# Nanobody against a *Nostoc* cupin domain-containing protein: interface notes

Target, a cupin domain-containing protein from unclassified *Nostoc* (possibly one domain of it): MKKHYCYAIQVNQTPSEEELKDLDIFNYPIWTKEVSDIAQVYDADKLCYFLEGEVLVNPIWGEPVHIKKGDLVTFHAGVSSTWQVKSDVKIHYCYPD

Starting binder, a 124-residue nanobody (VHH): QVQLQESGGGLVQPGGSLRLSCAASGRLFSLFSMGWFRQAPGKGREFVASISRRGSITDYTDSVKGRFTISRDNAKNTMYLQMNNLKPEDTATYYCARPRFGAPVFTEENVKHWGQGTQVTVSS

Predicted starting complex, target first:
Amino acid sequence: MKKHYCYAIQVNQTPSEEELKDLDIFNYPIWTKEVSDIAQVYDADKLCYFLEGEVLVNPIWGEPVHIKKGDLVTFHAGVSSTWQVKSDVKIHYCYPD
Amino acid sequence: QVQLQESGGGLVQPGGSLRLSCAASGRLFSLFSMGWFRQAPGKGREFVASISRRGSITDYTDSVKGRFTISRDNAKNTMYLQMNNLKPEDTATYYCARPRFGAPVFTEENVKHWGQGTQVTVSS
Repeated sequence: MKKHYCYAIQVNQTPSEEELKDLDIFNYPIWTKEVSDIAQVYDADKLCYFLEGEVLVNPIWGEPVHIKKGDLVTFHAGVSSTWQVKSDVKIHYCYPD
Repeated sequence: QVQLQESGGGLVQPGGSLRLSCAASGRLFSLFSMGWFRQAPGKGREFVASISRRGSITDYTDSVKGRFTISRDNAKNTMYLQMNNLKPEDTATYYCARPRFGAPVFTEENVKHWGQGTQVTVSS
């Protein structure tokens, strides 16, 4: 088995209302995606709050990550992955840097 | 509510060293820049140092450059201030500070959460 090369995706499950308020996350743009398989690559860190949906994220390097409603996720710059969108997603997002 | 708790203050002779720590509660530490302010008796609170969320960018007020080093350990939810070659004019209450998310600059008006403060006294 090959070793993992890096962590690229950080998941904070079900942050409190106060944590979400500290981020002002609900004032950020919304992105949506229907059930599908898509490729994603990021040139900067991206912070995502999942309002709806379920995704299995398969990074090129590293273990699959299961994301669901209520997860606050940081995708680190340079991560390359495929998303298996299992149910329609709705995401607040921003670039924290 | 995020709680910021400073430690490591004390009494030290001029030329001495202290290391301040700021422990943050909660899971969002790595998403925020952090910094230190200080307040001497009878004076306003002044900027000392700041550090970006990943630790890659630091800034210092001129009077502490070369003597103070800010750092952070995101796995431990802790920020540090190493203070070397301390001078009587460094005597102050030191405050850990976390700005509002996405603040463009680290200024007192952008700070949303403050620690309780820790006293540093440099006495000849």

## The site

Numbering is sequential along each chain. The effects of all mutations were inferred from how a structure prediction model judged the interface; structures and outcomes alike are computed, not measured.

The starting nanobody was modelled against a patch that is part acidic and part greasy. On the target, E18, E19, D22 and L23 are helical, L47 and C94 lie in strands, and Y28, D45, P96 and D97 sit in loops. In CDR1, the binder's R27 paired with E19 and hydrogen-bonded to the backbone of Q13 and T14, while L28, L31 and F32 covered L23 and its surroundings. In CDR2, R53 and R54 both formed salt bridges with D45 and D97. In CDR3, R98 paired with D22, H113 hydrogen-bonded to D22, and F101 filled a pocket lined by L23, Y28, L47, C94 and P96.

Each step below was tested on the template, meaning the best-ranked design at that point.

## Step 1: G102->R/V111->Y

The G102->R/V111->Y variant's affinity for the target was predicted to be higher than the starting design's, so it became the template. Both positions are in CDR3, and neither had touched the target. R102 now hydrogen-bonded to the backbone of Y95 and lay against P96, whereas Y111 made no contact. H113 lost its hydrogen bond to D22. The new arginine contacts probably helped, but the pair was not separated.

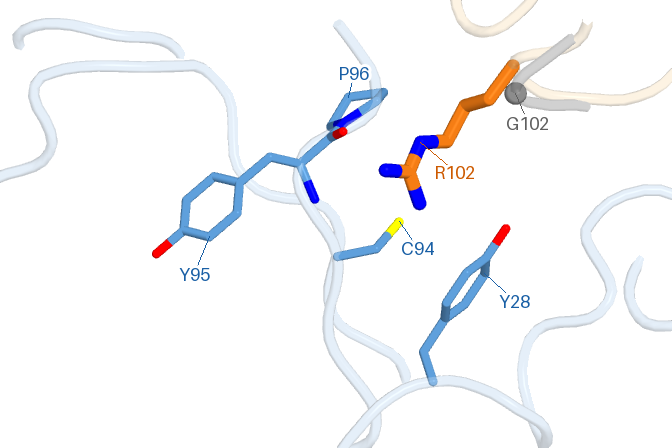
Close-up of G102->R near target residues Y28, C94, Y95 and P96, with the old side chain in gray, the new one in orange and the target in blue. Only one of the repeated predictions is pictured each time, with dashes for its possible hydrogen bonds; only those that persist from model to model count as bonds in the text.

## Step 2: S30->D/L31->K

Looking at S30->D/L31->K, the predicted binding verdict was strongly unfavorable, and the template stayed. In CDR1, S30 had only grazed the target's Q10, while L31 sat against L23 and L47. The model gave no reliable placement for the variant, so its new contacts are unknown. A likely problem is the charge of K31 facing two leucines.

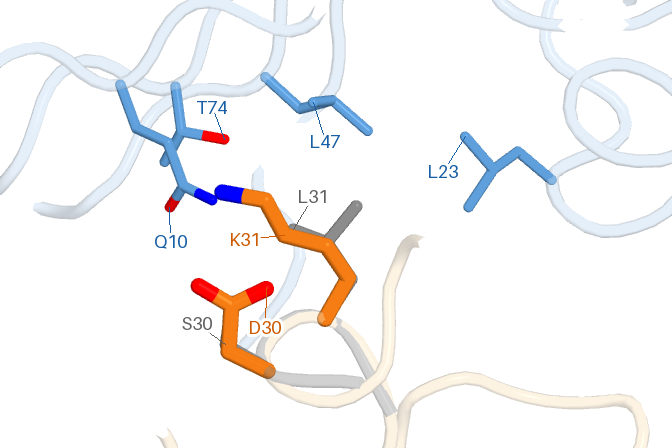
Close-up of S30->D/L31->K, laid onto the earlier design's pose, near target residues Q10, L23, L47 and T74.

## Step 3: R27->K/S30->D

R27->K/S30->D, when placed in the template, was predicted to leave binding about where it was, and it was not carried forward. K27 kept the hydrogen bond to the backbone of Q13 but lost R27's salt bridge with E19. D30 gained a hydrogen bond to Q10, which may have offset that loss. With S30->D tolerated here, suspicion for step 2 leans toward L31->K, without proof.

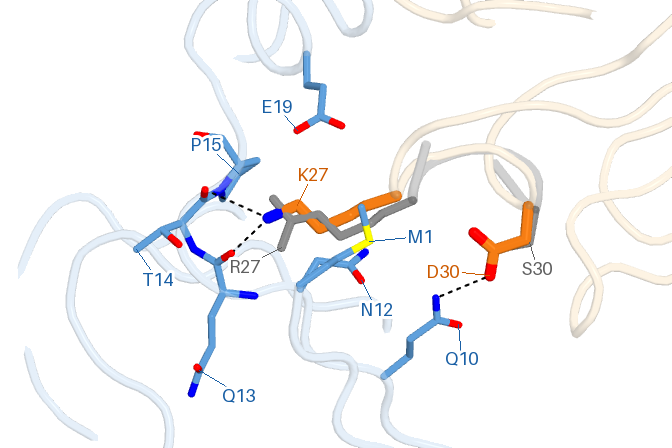
Close-up of R27->K/S30->D near target residues M1, Q10, N12, Q13, T14, P15 and E19.

## Step 4: S30->Y/T107->I

The S30->Y/T107->I variant's affinity was estimated to be higher than the template's, and it became the new template. Y30 lay against Q10 and T74 and hydrogen-bonded to N12 and T74, where the small serine had done little. L31 also reached P96, and R53 closed in on D45. I107, in CDR3, touched nothing. The likely reason is that tyrosine offers both an aromatic surface and a hydroxyl to this polar strand region.

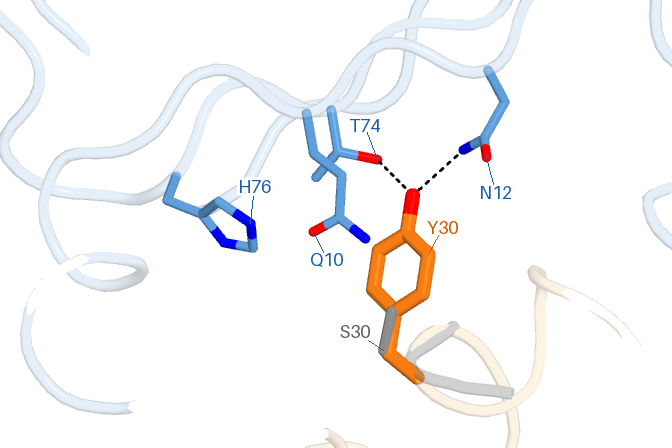
Close-up of S30->Y near target residues Q10, N12, T74 and H76.

## Step 5: R98->K/F101->W

Looking at R98->K/F101->W, the predicted verdict was unfavorable, and the template stayed. R98's salt bridge with D22 dwindled to a marginal contact from K98. W101 kept L23, Y28, L47 and P96 and added hydrogen bonds to Y28 and the backbone of L23, but lost C94. L31 and R102 both came away from P96, while L28 gained N12 and L72. The weakened charge pairing may have outweighed the gains; the two mutations cannot be told apart.

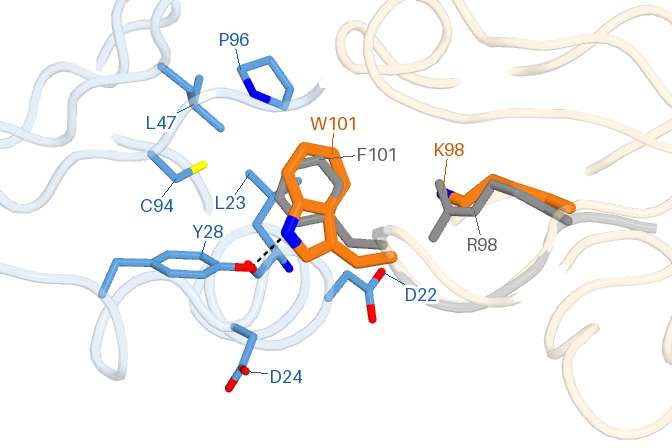
Close-up of R98->K/F101->W near target residues D22, L23, D24, Y28, L47, C94 and P96.

## Step 6: R27->S/R102->E

R27->S/R102->E, when placed in the template, was predicted to shift binding strongly and unfavorably, so it was dropped. R27 had touched N12, hydrogen-bonded to the backbone of Q13 and T14, and paired with E19. S27 kept only hydrogen bonds to E19. E102 still met P96 but exchanged the backbone of Y95 for that of D97. Removing two positive charges from an acidic site probably hurt, though the shares are unknown.

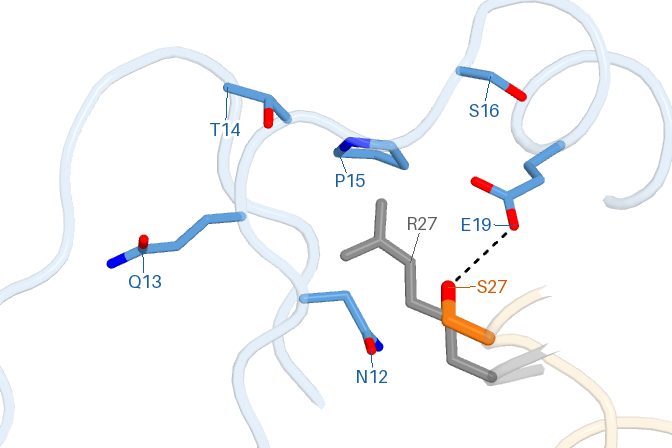
Close-up of R27->S near target residues N12, Q13, T14, P15, S16 and E19.

## Step 7: Y30->S/R54->T

The Y30->S/R54->T variant's affinity was predicted to be lower than the template's, and it was not kept. S30 lost every contact Y30 had made with Q10, N12 and T74. T54, in CDR2, lost the salt bridge with D45. R27 also let go of N12, and L31 of P96. Both replacements are too short, and T54 lacks the charge, to do the old jobs.

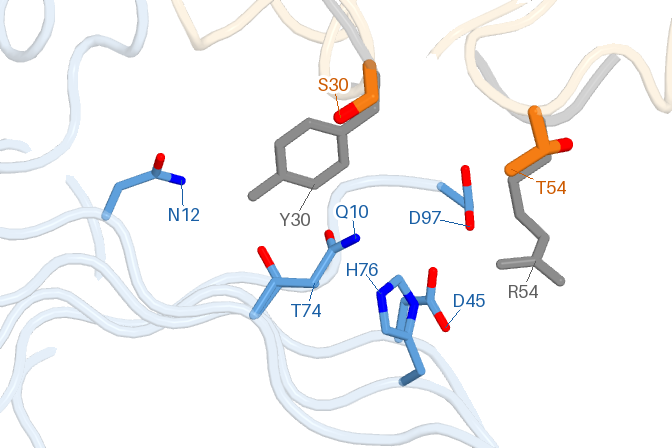
Close-up of Y30->S/R54->T near target residues Q10, N12, D45, T74, H76 and D97.

## Step 8: R27->Y/F101->L

Looking at R27->Y/F101->L, the predicted verdict was strongly unfavorable, and the template stayed. Y27 made no lasting contact, and L101 held only Y28 out of F101's five neighbors. L28 lost E19 and L23, and L31 lost L23, against small gains at N12 and H76. Leucine is probably too small to fill the space of phenylalanine, but the missing charge at 27 is tangled up in the result.

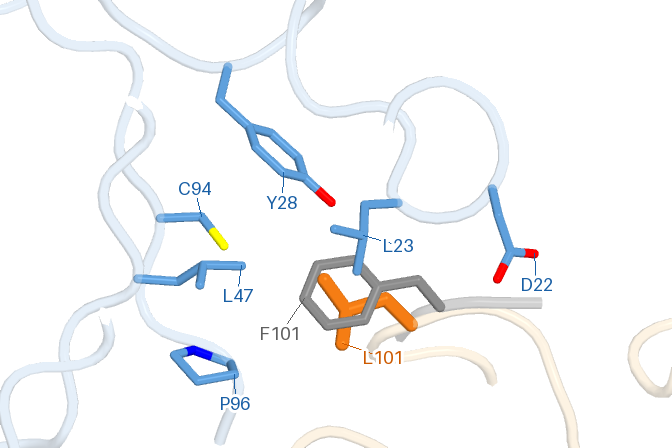
Close-up of F101->L near target residues D22, L23, Y28, L47, C94 and P96.

## Step 9: F32->M/F101->H

F32->M/F101->H, when placed in the template, was predicted to shift binding strongly and unfavorably, and it was rejected. M32 only skimmed D22 and L23, which F32 had covered. H101 kept L23, Y28 and P96 and gained a hydrogen bond to Y28 plus a backbone one with D22, but lost L47 and C94. H113 regained its bond to D22, while L31, R53 and R102 each lost a contact. The shared theme is probably reduced greasy contact.

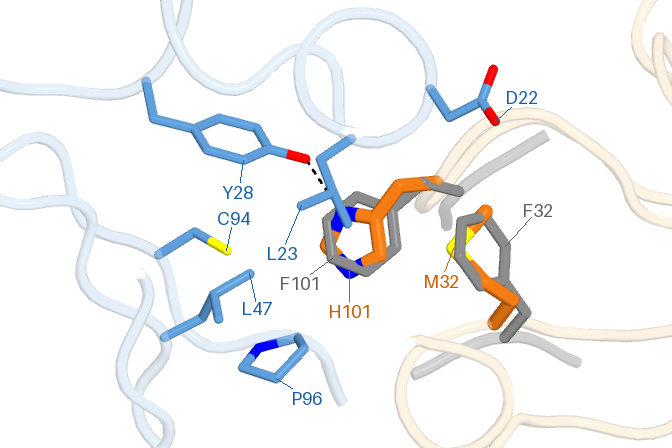
Close-up of F32->M/F101->H near target residues D22, L23, Y28, L47, C94 and P96.

## Step 10: R27->E/R98->G

The R27->E/R98->G variant's affinity was predicted to be far lower than the template's, so the template stayed. No trustworthy pose came out, leaving only the lost contacts to discuss: R27 with E19, N12, Q13 and T14, and R98 with D22. E27 would bring a negative charge toward E19, and G98 has no side chain to answer D22, a plausible cause of the drop.

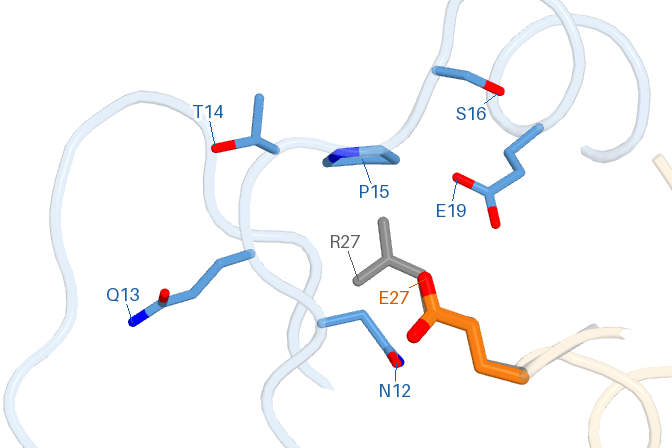
Close-up of R27->E, laid onto the earlier design's pose, near target residues N12, Q13, T14, P15, S16 and E19.

## Step 11: R98->L/H113->I

Looking at R98->L/H113->I, the predicted verdict was strongly unfavorable, and the mutations were not kept. L98 lost the salt bridge with D22 and touched nothing in return. I113 rested on D22 more firmly than H113 had, V2's backbone hydrogen-bonded to D22, and L28 reached N12 and L72, but L31 left P96. Greasy contact with an aspartate is probably a poor substitute for an opposite charge.

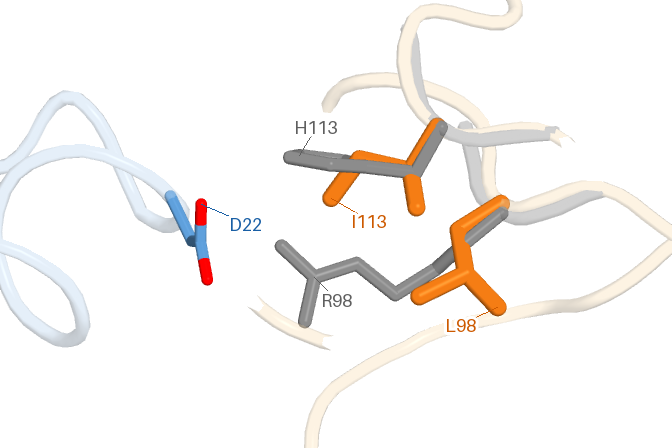
Close-up of R98->L/H113->I near target residue D22, with the old binder laid onto the new pose.

## Step 12: S56->G/F106->K

S56->G/F106->K, when placed in the template, was predicted to shift binding favorably, and it became the new template. Position 56 is in CDR2 and 106 in CDR3; neither touched the target before or after. The contacts do not explain the gain, and nothing shows which mutation mattered.

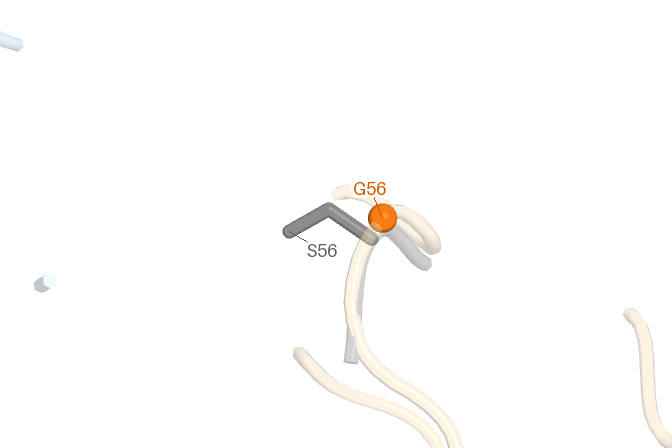
Close-up of S56->G, with no target residue near enough to be drawn.

## Step 13: Y30->F/R53->L

The Y30->F/R53->L variant's affinity was estimated to be far lower than the template's, and it was dropped. F30 still lay against Q10 and T74 and added H76, but without the hydroxyl it lost the hydrogen bonds to N12 and T74. L53 stayed near P96 and D97 but lost both salt bridges, to D45 and D97. Losing that charge pairing is a likely major cost, though the pair was tested together.

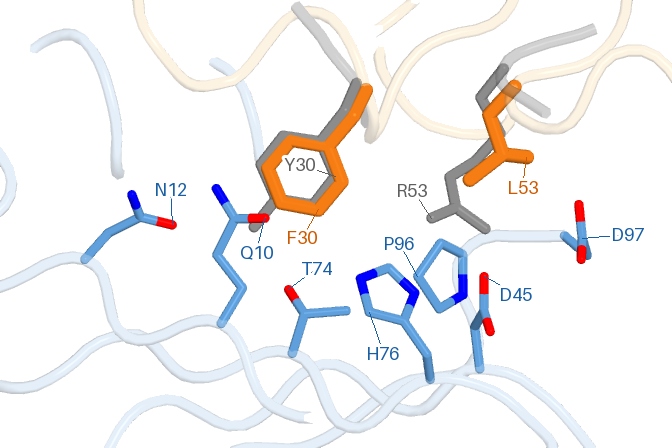
Close-up of Y30->F/R53->L near target residues Q10, N12, D45, T74, H76, P96 and D97.

## Step 14: R27->F/R53->Y

Looking at R27->F/R53->Y, the predicted verdict was unfavorable, and the template stayed. F27 merely brushed E19 and D22. Y53 kept P96 and D97 and hydrogen-bonded to D45, but formed no salt bridge. Y30 lost its hydrogen bonds and L28 lost L23, while R54 gained H76 and R102 gained C94. Two uncharged rings probably could not replace two arginines beside acidic residues.

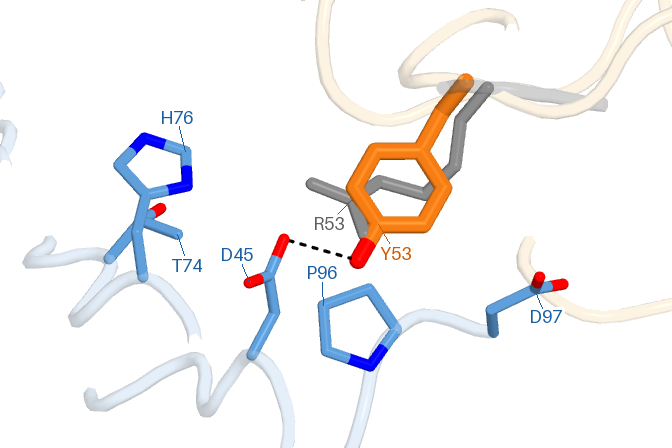
Close-up of R53->Y near target residues D45, T74, H76, P96 and D97.

## Step 15: F32->Y/R98->N

F32->Y/R98->N, when placed in the template, was predicted to shift binding strongly and unfavorably, and it was not carried forward. Y32 kept L23 but lost D22, and N98 made no lasting contact. K112 gained a hydrogen bond to the backbone of D22, L28 gained N12, and R102 lost P96. Asparagine is polar but uncharged, so the missing salt bridge is a reasonable suspect.

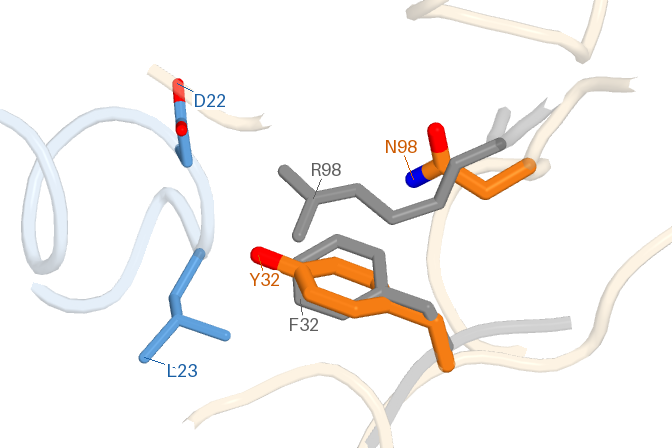
Close-up of F32->Y/R98->N near target residues D22 and L23.

## Step 16: Y30->S/R54->T

The Y30->S/R54->T variant's affinity was predicted to be far lower than the template's, and the template stayed. This is the pair from step 7, now on a background carrying G56 and K106. No dependable pose was obtained, so only the lost partners can be named: Q10, N12 and T74 for Y30, and D45 for R54. Loss of the aromatic ring and the positive charge again fits the drop; why it was larger this time is unclear.

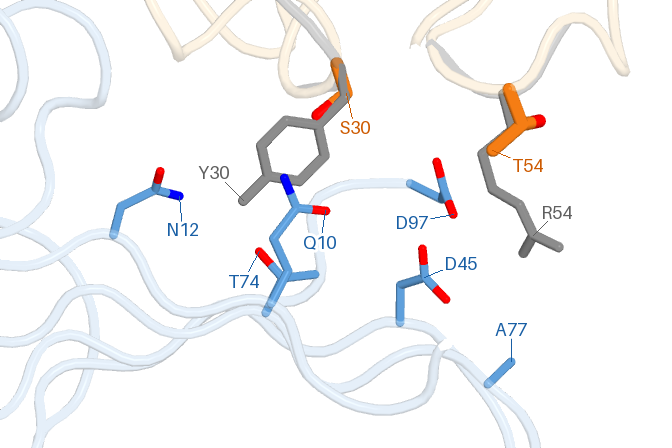
Close-up of Y30->S/R54->T, laid onto the earlier design's pose, near target residues Q10, N12, D45, T74, A77 and D97.

## Step 17: R27->L/F101->Q

Looking at R27->L/F101->Q, the predicted verdict was strongly unfavorable, and the template stayed. L27 scarcely met E19, and Q101 made only faint contacts with D22, L23, Y28 and P96. Y30 lost its hydrogen bonds and L28 lost L23; a new salt bridge from K112 to D22 did not make up for it. Polar Q101 probably suits the greasy pocket poorly, with the lost charge at 27 as a second suspect.

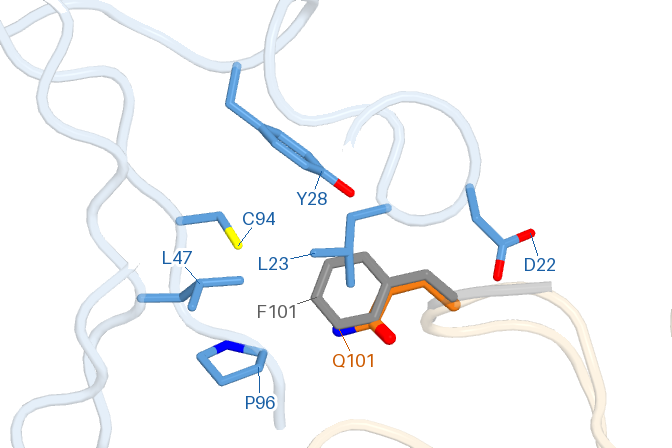
Close-up of F101->Q near target residues D22, L23, Y28, L47, C94 and P96.

## Overall best design

The template from step 12 remained the best. It carries S30->Y, S56->G, G102->R, F106->K, T107->I and V111->Y, and its binding was predicted to be far better than the starting design's.

Final binder: QVQLQESGGGLVQPGGSLRLSCAASGRLFYLFSMGWFRQAPGKGREFVASISRRGGITDYTDSVKGRFTISRDNAKNTMYLQMNNLKPEDTATYYCARPRFRAPVKIEENYKHWGQGTQVTVSS

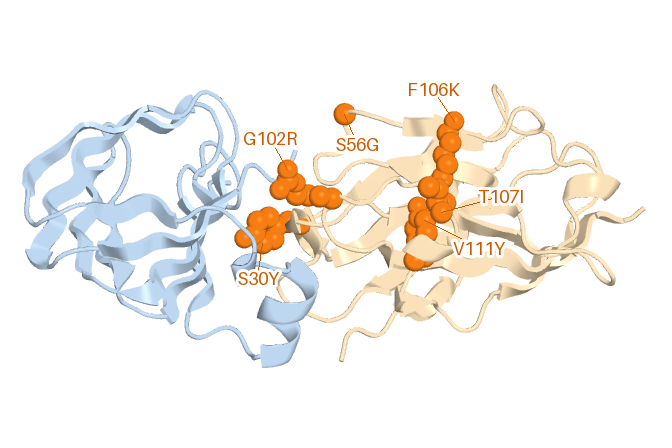
The whole final complex, with the target in pale blue, the binder in pale orange and the side chains that differ from the start as orange spheres.

## What this target wants from a binder

The predictions favor positive charge around the acidic rim and greasy, mostly aromatic side chains at the center. Arginine is the best-supported choice at 27, facing E19, and at 98, facing D22. Lysine at 27 was neutral alongside S30->D, but every other replacement at 27, and all those at 98, came in pairs that ranked worse. R53 and R54 appear to do similar work against D45 and D97, on thinner evidence.

Phenylalanine is favored at 101, among L23, Y28, L47, C94 and P96: tryptophan, leucine, histidine and glutamine all appeared in losing pairs. F32 and L31 also look worth keeping against L23. Tyrosine suits position 30, where ring and hydroxyl both find partners, and arginine at 102 adds contacts with Y95 and P96.

What to avoid is acidic side chains facing E19 or near D97, a charge pointed at L23 and L47, and small or polar replacements in the central pocket. Because mutations were always tested in pairs, these are leanings rather than isolated effects. The gain from S56->G/F106->K is also a reminder that visible contacts do not account for everything the model prefers.